The target is the chemotaxis response regulator CheY from Propionispora.

Target sequence: MPRILIVDDSRLFRDSLKKMIEPRLSSEYAEAANGIEALEKHRSFQPDIIFTGIVMPPPDGIALLKIISEIDNKAVLVIISALGSQPAVYKECMTAGAFAVLTKPLKHEMILSVINSIQSELKIGV

Starting nanobody, numbered sequentially rather than by an antibody scheme: QVQLQESGGGLVQAGGSLRLSCAASGSISFIEGMGWYRQAPGKQREFVAISLFRAKDYAGSVKGRFTISRDNAKNTVYLQMNSLEPEDTAVYYCNVEVYDGSYWGQGTQVTVSA

All structures and binding changes here are computed predictions, not measurements.

The first mutant is R54K, in CDR2. Binder Arg54 hydrogen-bonds to the backbone of target Gly97 and Ala98 and packs against Gly97 and Phe99. Here's what R54K does in the prediction: it leaves affinity about unchanged. Lysine keeps the packing and a backbone-to-backbone bond with Phe99, so arginine's extra contacts look dispensable. The starting design remains the incumbent.

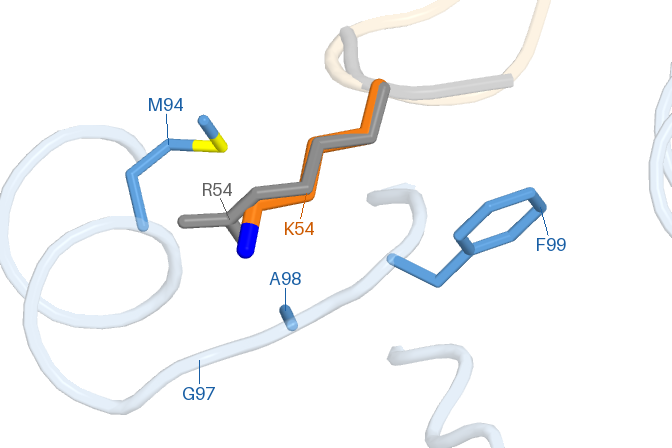
R54K beside target Gly97, Ala98 and Phe99, with the old side chain gray, the new one orange and target residues blue. Throughout, dashed lines are the polar contacts of just the one model drawn; a bond that most other predictions lack is treated as absent in the text.

Next comes S29Y/F30N/F53M. In CDR1, Ser29 grazes target Pro87 and Phe30 rests on target Tyr90 and Val101, while CDR2's Phe53 lies against target Met94 and Ala100. Predicted binding suffers badly. No reliable pose emerges, and although losing both aromatic rings is a plausible cause, the mutations can't be judged separately.

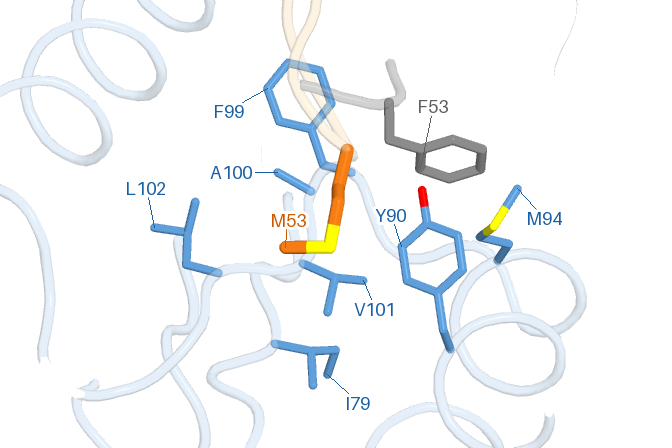
F53M laid onto the incumbent's pose, near target Tyr90, Met94 and Ala100.

F53V alone changes the ring that meets target Met94 and Ala100. It may render the binder far less potent than the incumbent, according to the model, which finds no convincing placement. Valine branches close to the backbone and may fit this turn poorly.

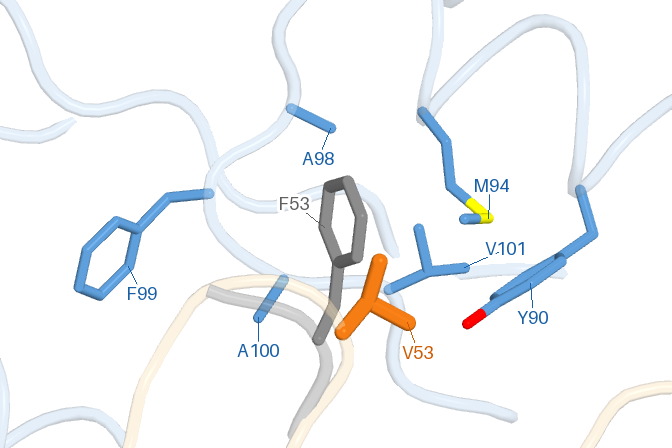
F53V laid onto the incumbent's pose, near target Met94 and Ala100.

E32T/F53Y/E97D alters Phe53 and two glutamates that form salt bridges with target Lys107. Glu32 (CDR1) also touches target Leu102 and bonds to the Thr103 backbone, and Glu97 (CDR3) touches target Met110. With these in place, the binder is predicted to underperform the incumbent by a wide margin. Its pose is uncertain. Threonine drops a charge and aspartate shortens the reach to the lysine, but the added tyrosine hydroxyl could also matter.

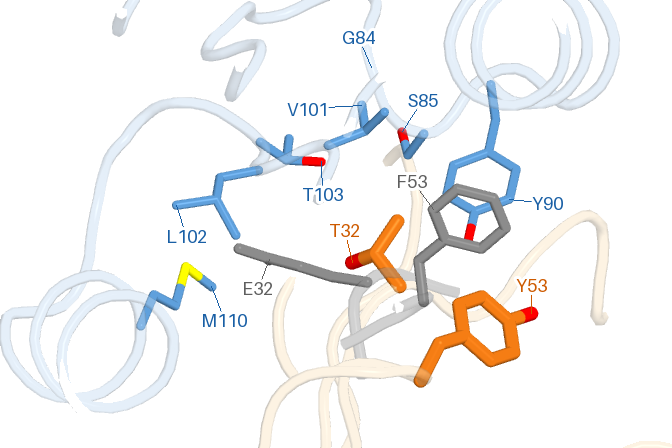
E32T and F53Y near target Tyr90, Leu102 and Thr103.

L52I/R54K revisits the lysine swap and changes Leu52, which sits on Met110 and Ser113 of a target helix. If this pair were introduced, predicted binding would be improved. Ile52 keeps Met110 and trades polar Ser113 for hydrophobic Val114, while Lys54 holds Phe99 as before, although binder Ala55 loses its backbone bond to that residue. Since R54K alone is neutral, isoleucine's fit to the greasy helix face is the likelier explanation. This becomes the incumbent.

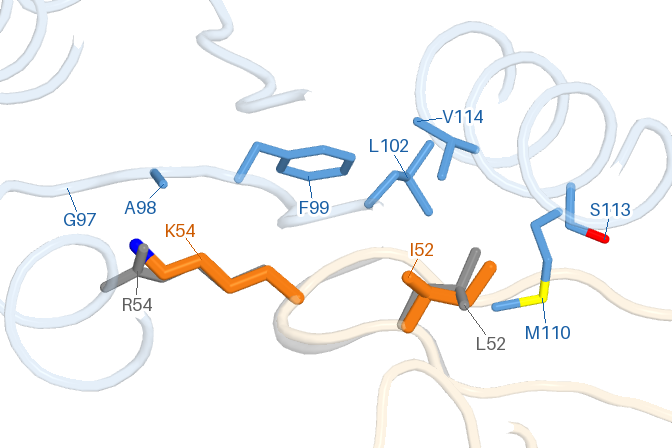
L52I and R54K with target Phe99, Met110, Ser113 and Val114.

E32Q changes a glutamate that now bonds to both the backbone and side chain of target Thr103 and touches Leu102 and Met110. Here's what it does to modelled affinity: it lowers it sharply, leaving no trustworthy pose. Glutamine is nearly the same size, so the charged carboxylate probably matters, as a strong hydrogen-bond acceptor close to target Lys107.

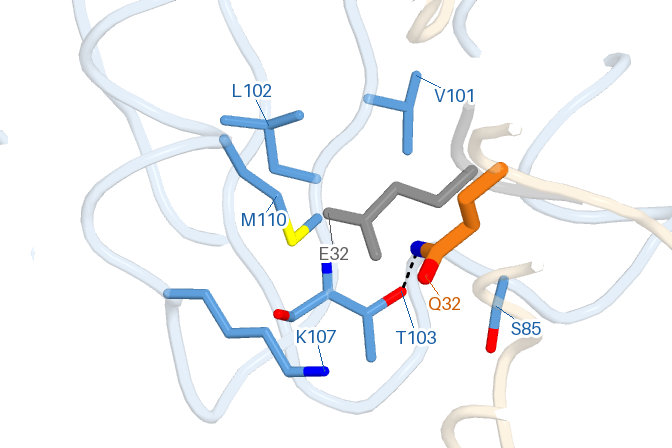
E32Q near target Thr103, Lys107 and Met110.

E32K/K54R/K56P replaces that glutamate, restores arginine beside target Phe99, and changes Lys56, whose backbone bonds to target Ser117. On the matter of this triple, computed binding suffers severely, and the model cannot settle on a complex. Lys32 would bring positive charge near target Lys107, and proline has no backbone NH to donate. Either could be responsible.

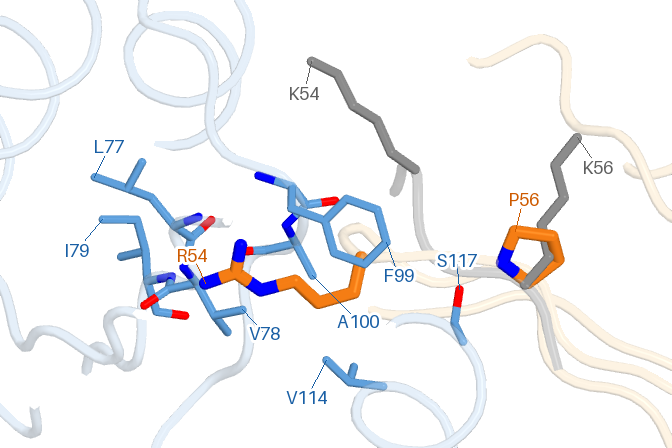
K54R and K56P laid onto the incumbent's pose, near target Phe99 and Ser117.

F30L/I52V trims two hydrophobic residues: Phe30, now on target Ser85, Tyr90 and Thr103, and Ile52, on target Met110 and Val114. The prediction is that this may render the binder much less potent. Leu30 loses Thr103 and Val52 loses Met110. Binder Glu32 also slips off Leu102 and Met110, and binder Asp57 loses its bond to Ser113, suggesting that the smaller pair loosens the wider interface.

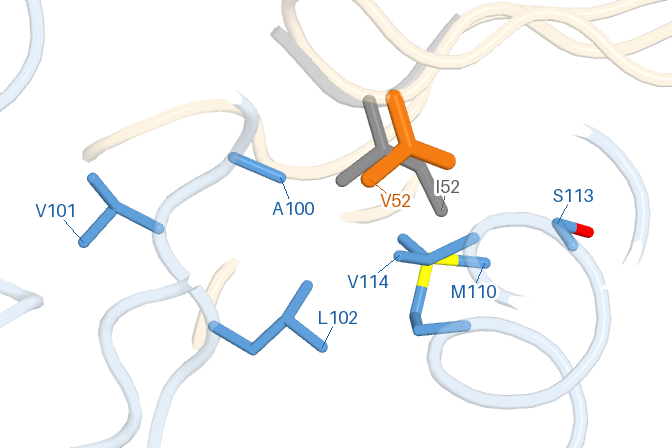
I52V near target Met110 and Val114.

F53L replaces a ring that in this incumbent touches target Tyr90, Met94, Ala98, Phe99 and Ala100. With leucine in place, the binder is expected to fall far short of the incumbent, and it has no dependable pose. Being hydrophobic is apparently not enough here, so shape may be the issue.

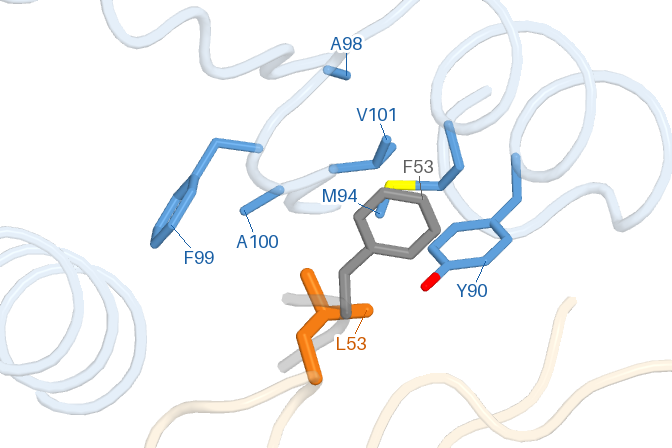
F53L among target Tyr90, Met94, Phe99 and Ala100.

In S29N/A55K, the outgoing Ser29 only brushes target Ser85 and Pro87, whereas Ala55 nestles against target Phe99 and Val114. If both changes were made, modelled binding would be heavily compromised. The placement becomes unreliable. A long, charged lysine in a snug hydrophobic spot is the natural suspect, though it isn't tested alone.

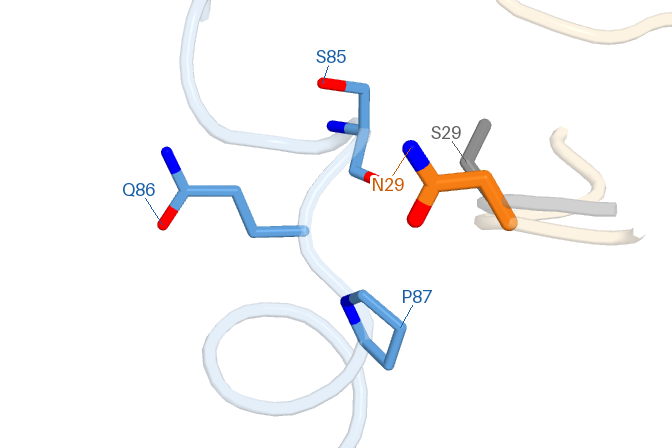
S29N laid onto the incumbent's pose, near target Ser85 and Pro87.

Y99P changes the CDR3 tyrosine that lies on target Ser85 and Thr103. Here's what it does: it raises predicted affinity. Pro99 keeps only Thr103. Elsewhere, binder Lys54 gains target Met94, while binder Phe30, Glu32 and Ile50 lose packing on Thr103, Leu102 and Met110, respectively. The contacts don't explain the gain, but proline may stiffen the loop in a useful shape. This is the new incumbent.

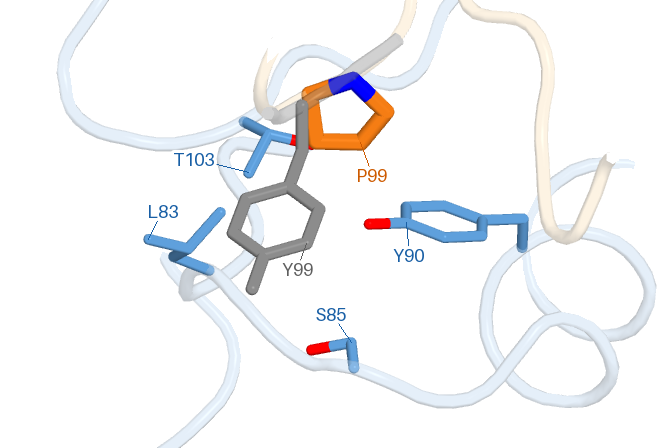
Y99P beside target Ser85 and Thr103.

E32D/K54Y/D57S changes Glu32, which holds target Thr103 and Lys107; Lys54, on target Met94 and Phe99; and Asp57, which bonds to target Ser113 and Asn116. Binding suffers greatly in the prediction, with no credible pose. Shortening both acids could pull their hydrogen bonds out of range, though tyrosine's bulk may contribute too.

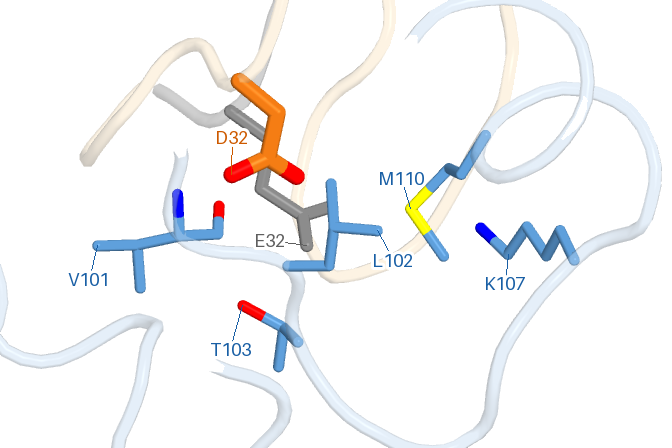
E32D near target Thr103, Lys107 and Met110.

P99I/G101D replaces the proline on target Thr103 and the CDR3 glycine whose backbone bonds to target Lys107. The pair may render the binder less potent, the model suggests. Ile99 merely skims target Gly84, Tyr90 and Thr103, Asp101 forms no salt bridge with Lys107, and binder Lys54 leaves Met94. Giving up both proline and glycine may reshape the loop.

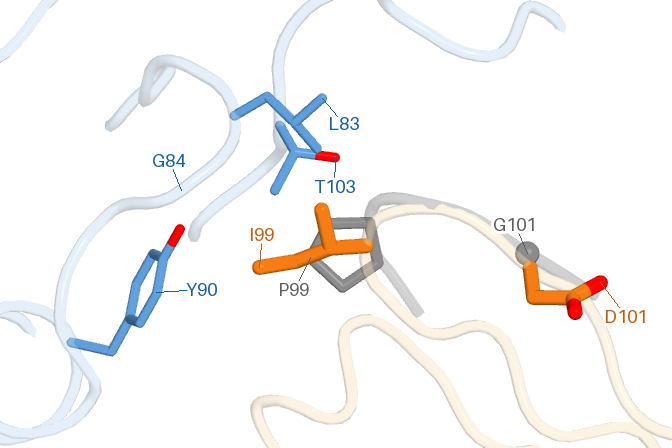
P99I and G101D with target Gly84, Tyr90 and Thr103.

V98L changes a CDR3 residue that bonds to target Lys107 through its backbone. With it in place, the binder roughly matches the incumbent in computed binding. Leu98 keeps that bond, as one might expect for a main-chain contact, although binder Gly101 loses its own. The mutation is not kept.

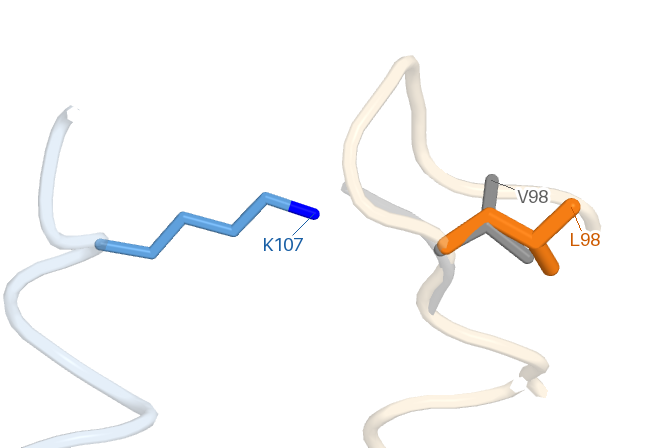
V98L beside target Lys107.

A55M enlarges the alanine tucked against target Phe99 and Val114. If it were made, predicted binding would be badly compromised, and no firm pose is found. Methionine is hydrophobic, so lack of room is the likely problem, which would also fit the Lys55 mutant.

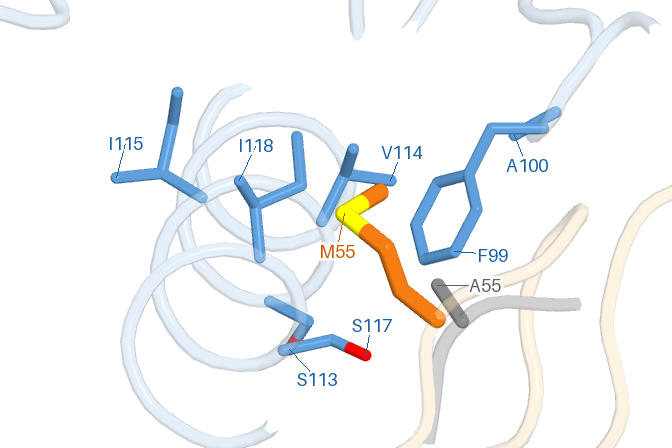
A55M laid onto the incumbent's pose, near target Phe99 and Val114.

F30L/G33L changes Phe30, now resting on just target Tyr90, and Gly33, which lightly touches target Met110. Here's what the pair does to expected affinity: it lowers it drastically. With no reliable structure, I can only infer that Leu33 crowds the helix or that the ring at 30 is missed.

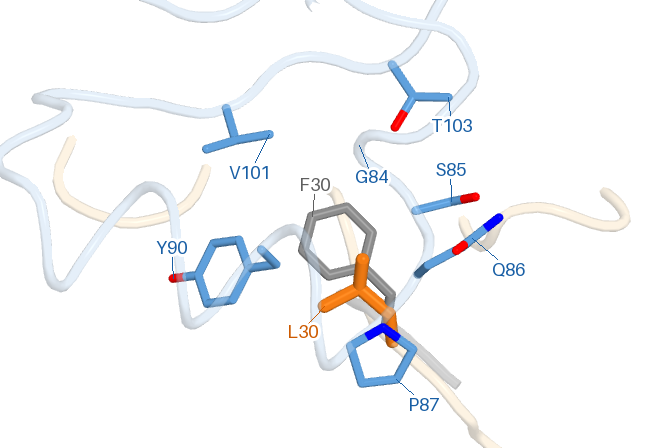
F30L near target Pro87, Tyr90 and Val101.

F30Y/F53G/V98L changes Phe30 on target Tyr90, Phe53 on target Met94, Ala100 and Val101, and Val98 with its backbone bond to target Lys107. For this combination, predicted binding improves. Tyr30 stays on Tyr90, Gly53 makes only glancing contact with Met94, Phe99 and Ala100, and Leu98 keeps its bond while binder Gly101 again loses its own.

The contacts don't account for this, and they show that the ring at 53 is not indispensable. Glycine might allow a backbone turn that valine and leucine cannot, or Tyr30 might compensate. V98L alone is neutral, but the other two aren't separated. All three are carried into the new incumbent.

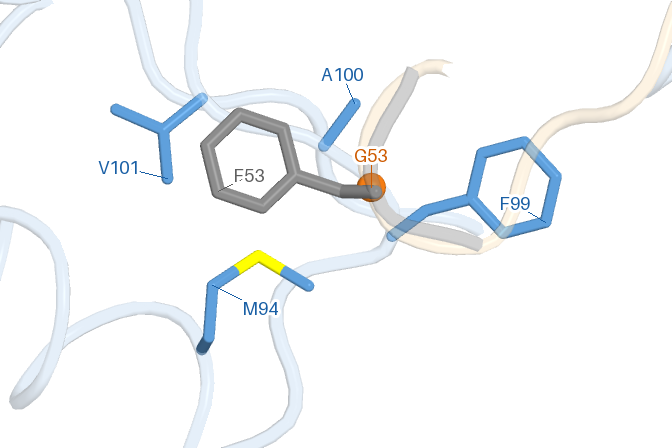
F53G near target Met94, Phe99, Ala100 and Val101.

D57R replaces the CDR2 aspartate that packs against and bonds to target Ser113 and Asn116. Going by the model, it may render the binder far less potent, and the pose becomes doubtful. A short acceptor suits those polar helix residues, whereas arginine is a long donor that probably cannot reproduce the bonds.

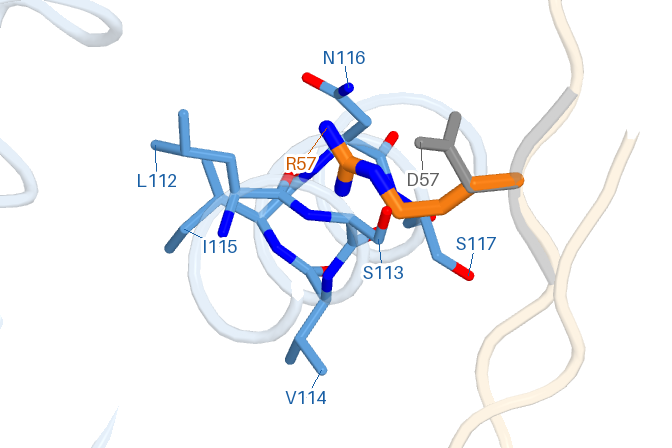
D57R laid onto the incumbent's pose, near target Ser113 and Asn116.

G101Q changes a glycine that now only grazes target Lys107. With it in place, the binder is predicted to about match the incumbent. Gln101 is just as peripheral, and the incumbent stays.

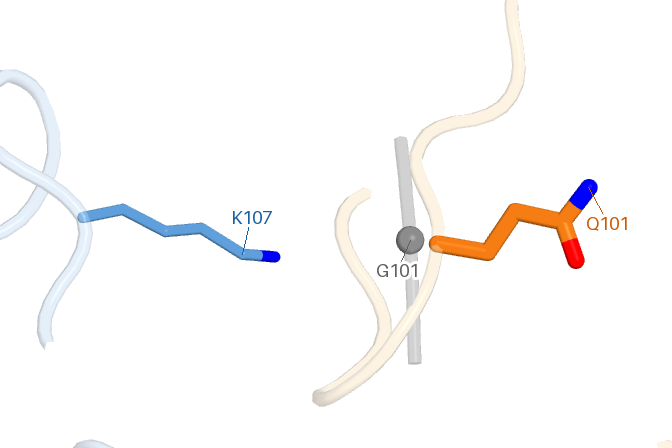
G101Q beside target Lys107.

The best design overall carries F30Y/L52I/F53G/R54K/V98L/Y99P. It has a confidently modelled interface and is predicted to bind far better than the starting nanobody.

Final sequence: QVQLQESGGGLVQAGGSLRLSCAASGSISYIEGMGWYRQAPGKQREFVAISIGKAKDYAGSVKGRFTISRDNAKNTVYLQMNSLEPEDTAVYYCNVELPDGSYWGQGTQVTVSA

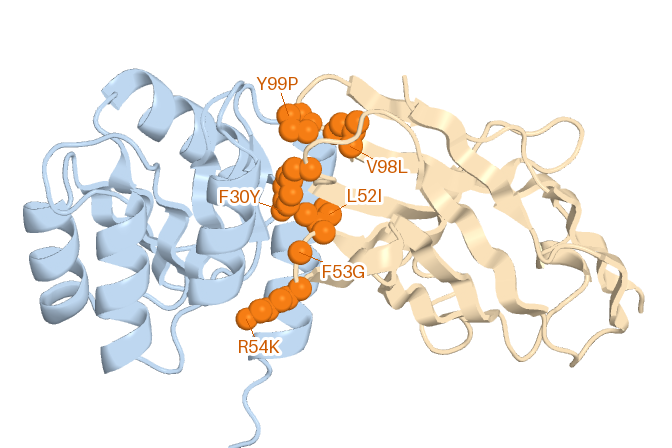
The whole final complex, with the target pale blue, the binder pale orange and side chains that differ from the start as orange spheres.

For this target, the predictions favor a binder with well-placed acids: Glu32 reaching target Thr103 and Lys107, Glu97 sharing that lysine, and Asp57 meeting Ser113 and Asn116. Between them, they favor closely fitted hydrophobic residues, with Ile52 on target Met110 and Val114 and a small Ala55 against Phe99 and Val114. An aromatic ring at binder position 30 appears to suit target Tyr90, and proline at 99 suits the contact with Thr103.

Backbone bonds from binder positions 54, 56 and 98 to target Phe99, Ser117 and Lys107 support the interface, as does a bond from framework Lys63 to target Ser120. There is some side-chain freedom at 54 (Arg or Lys), 98 (Val or Leu) and 101 (Gly or Gln). The predictions argue against neutralizing Glu32, reversing the charge at 57 or adding bulk at 55. They also disfavor valine or leucine at 53, where the options that fare well are phenylalanine or, alongside Tyr30 and Leu98, glycine.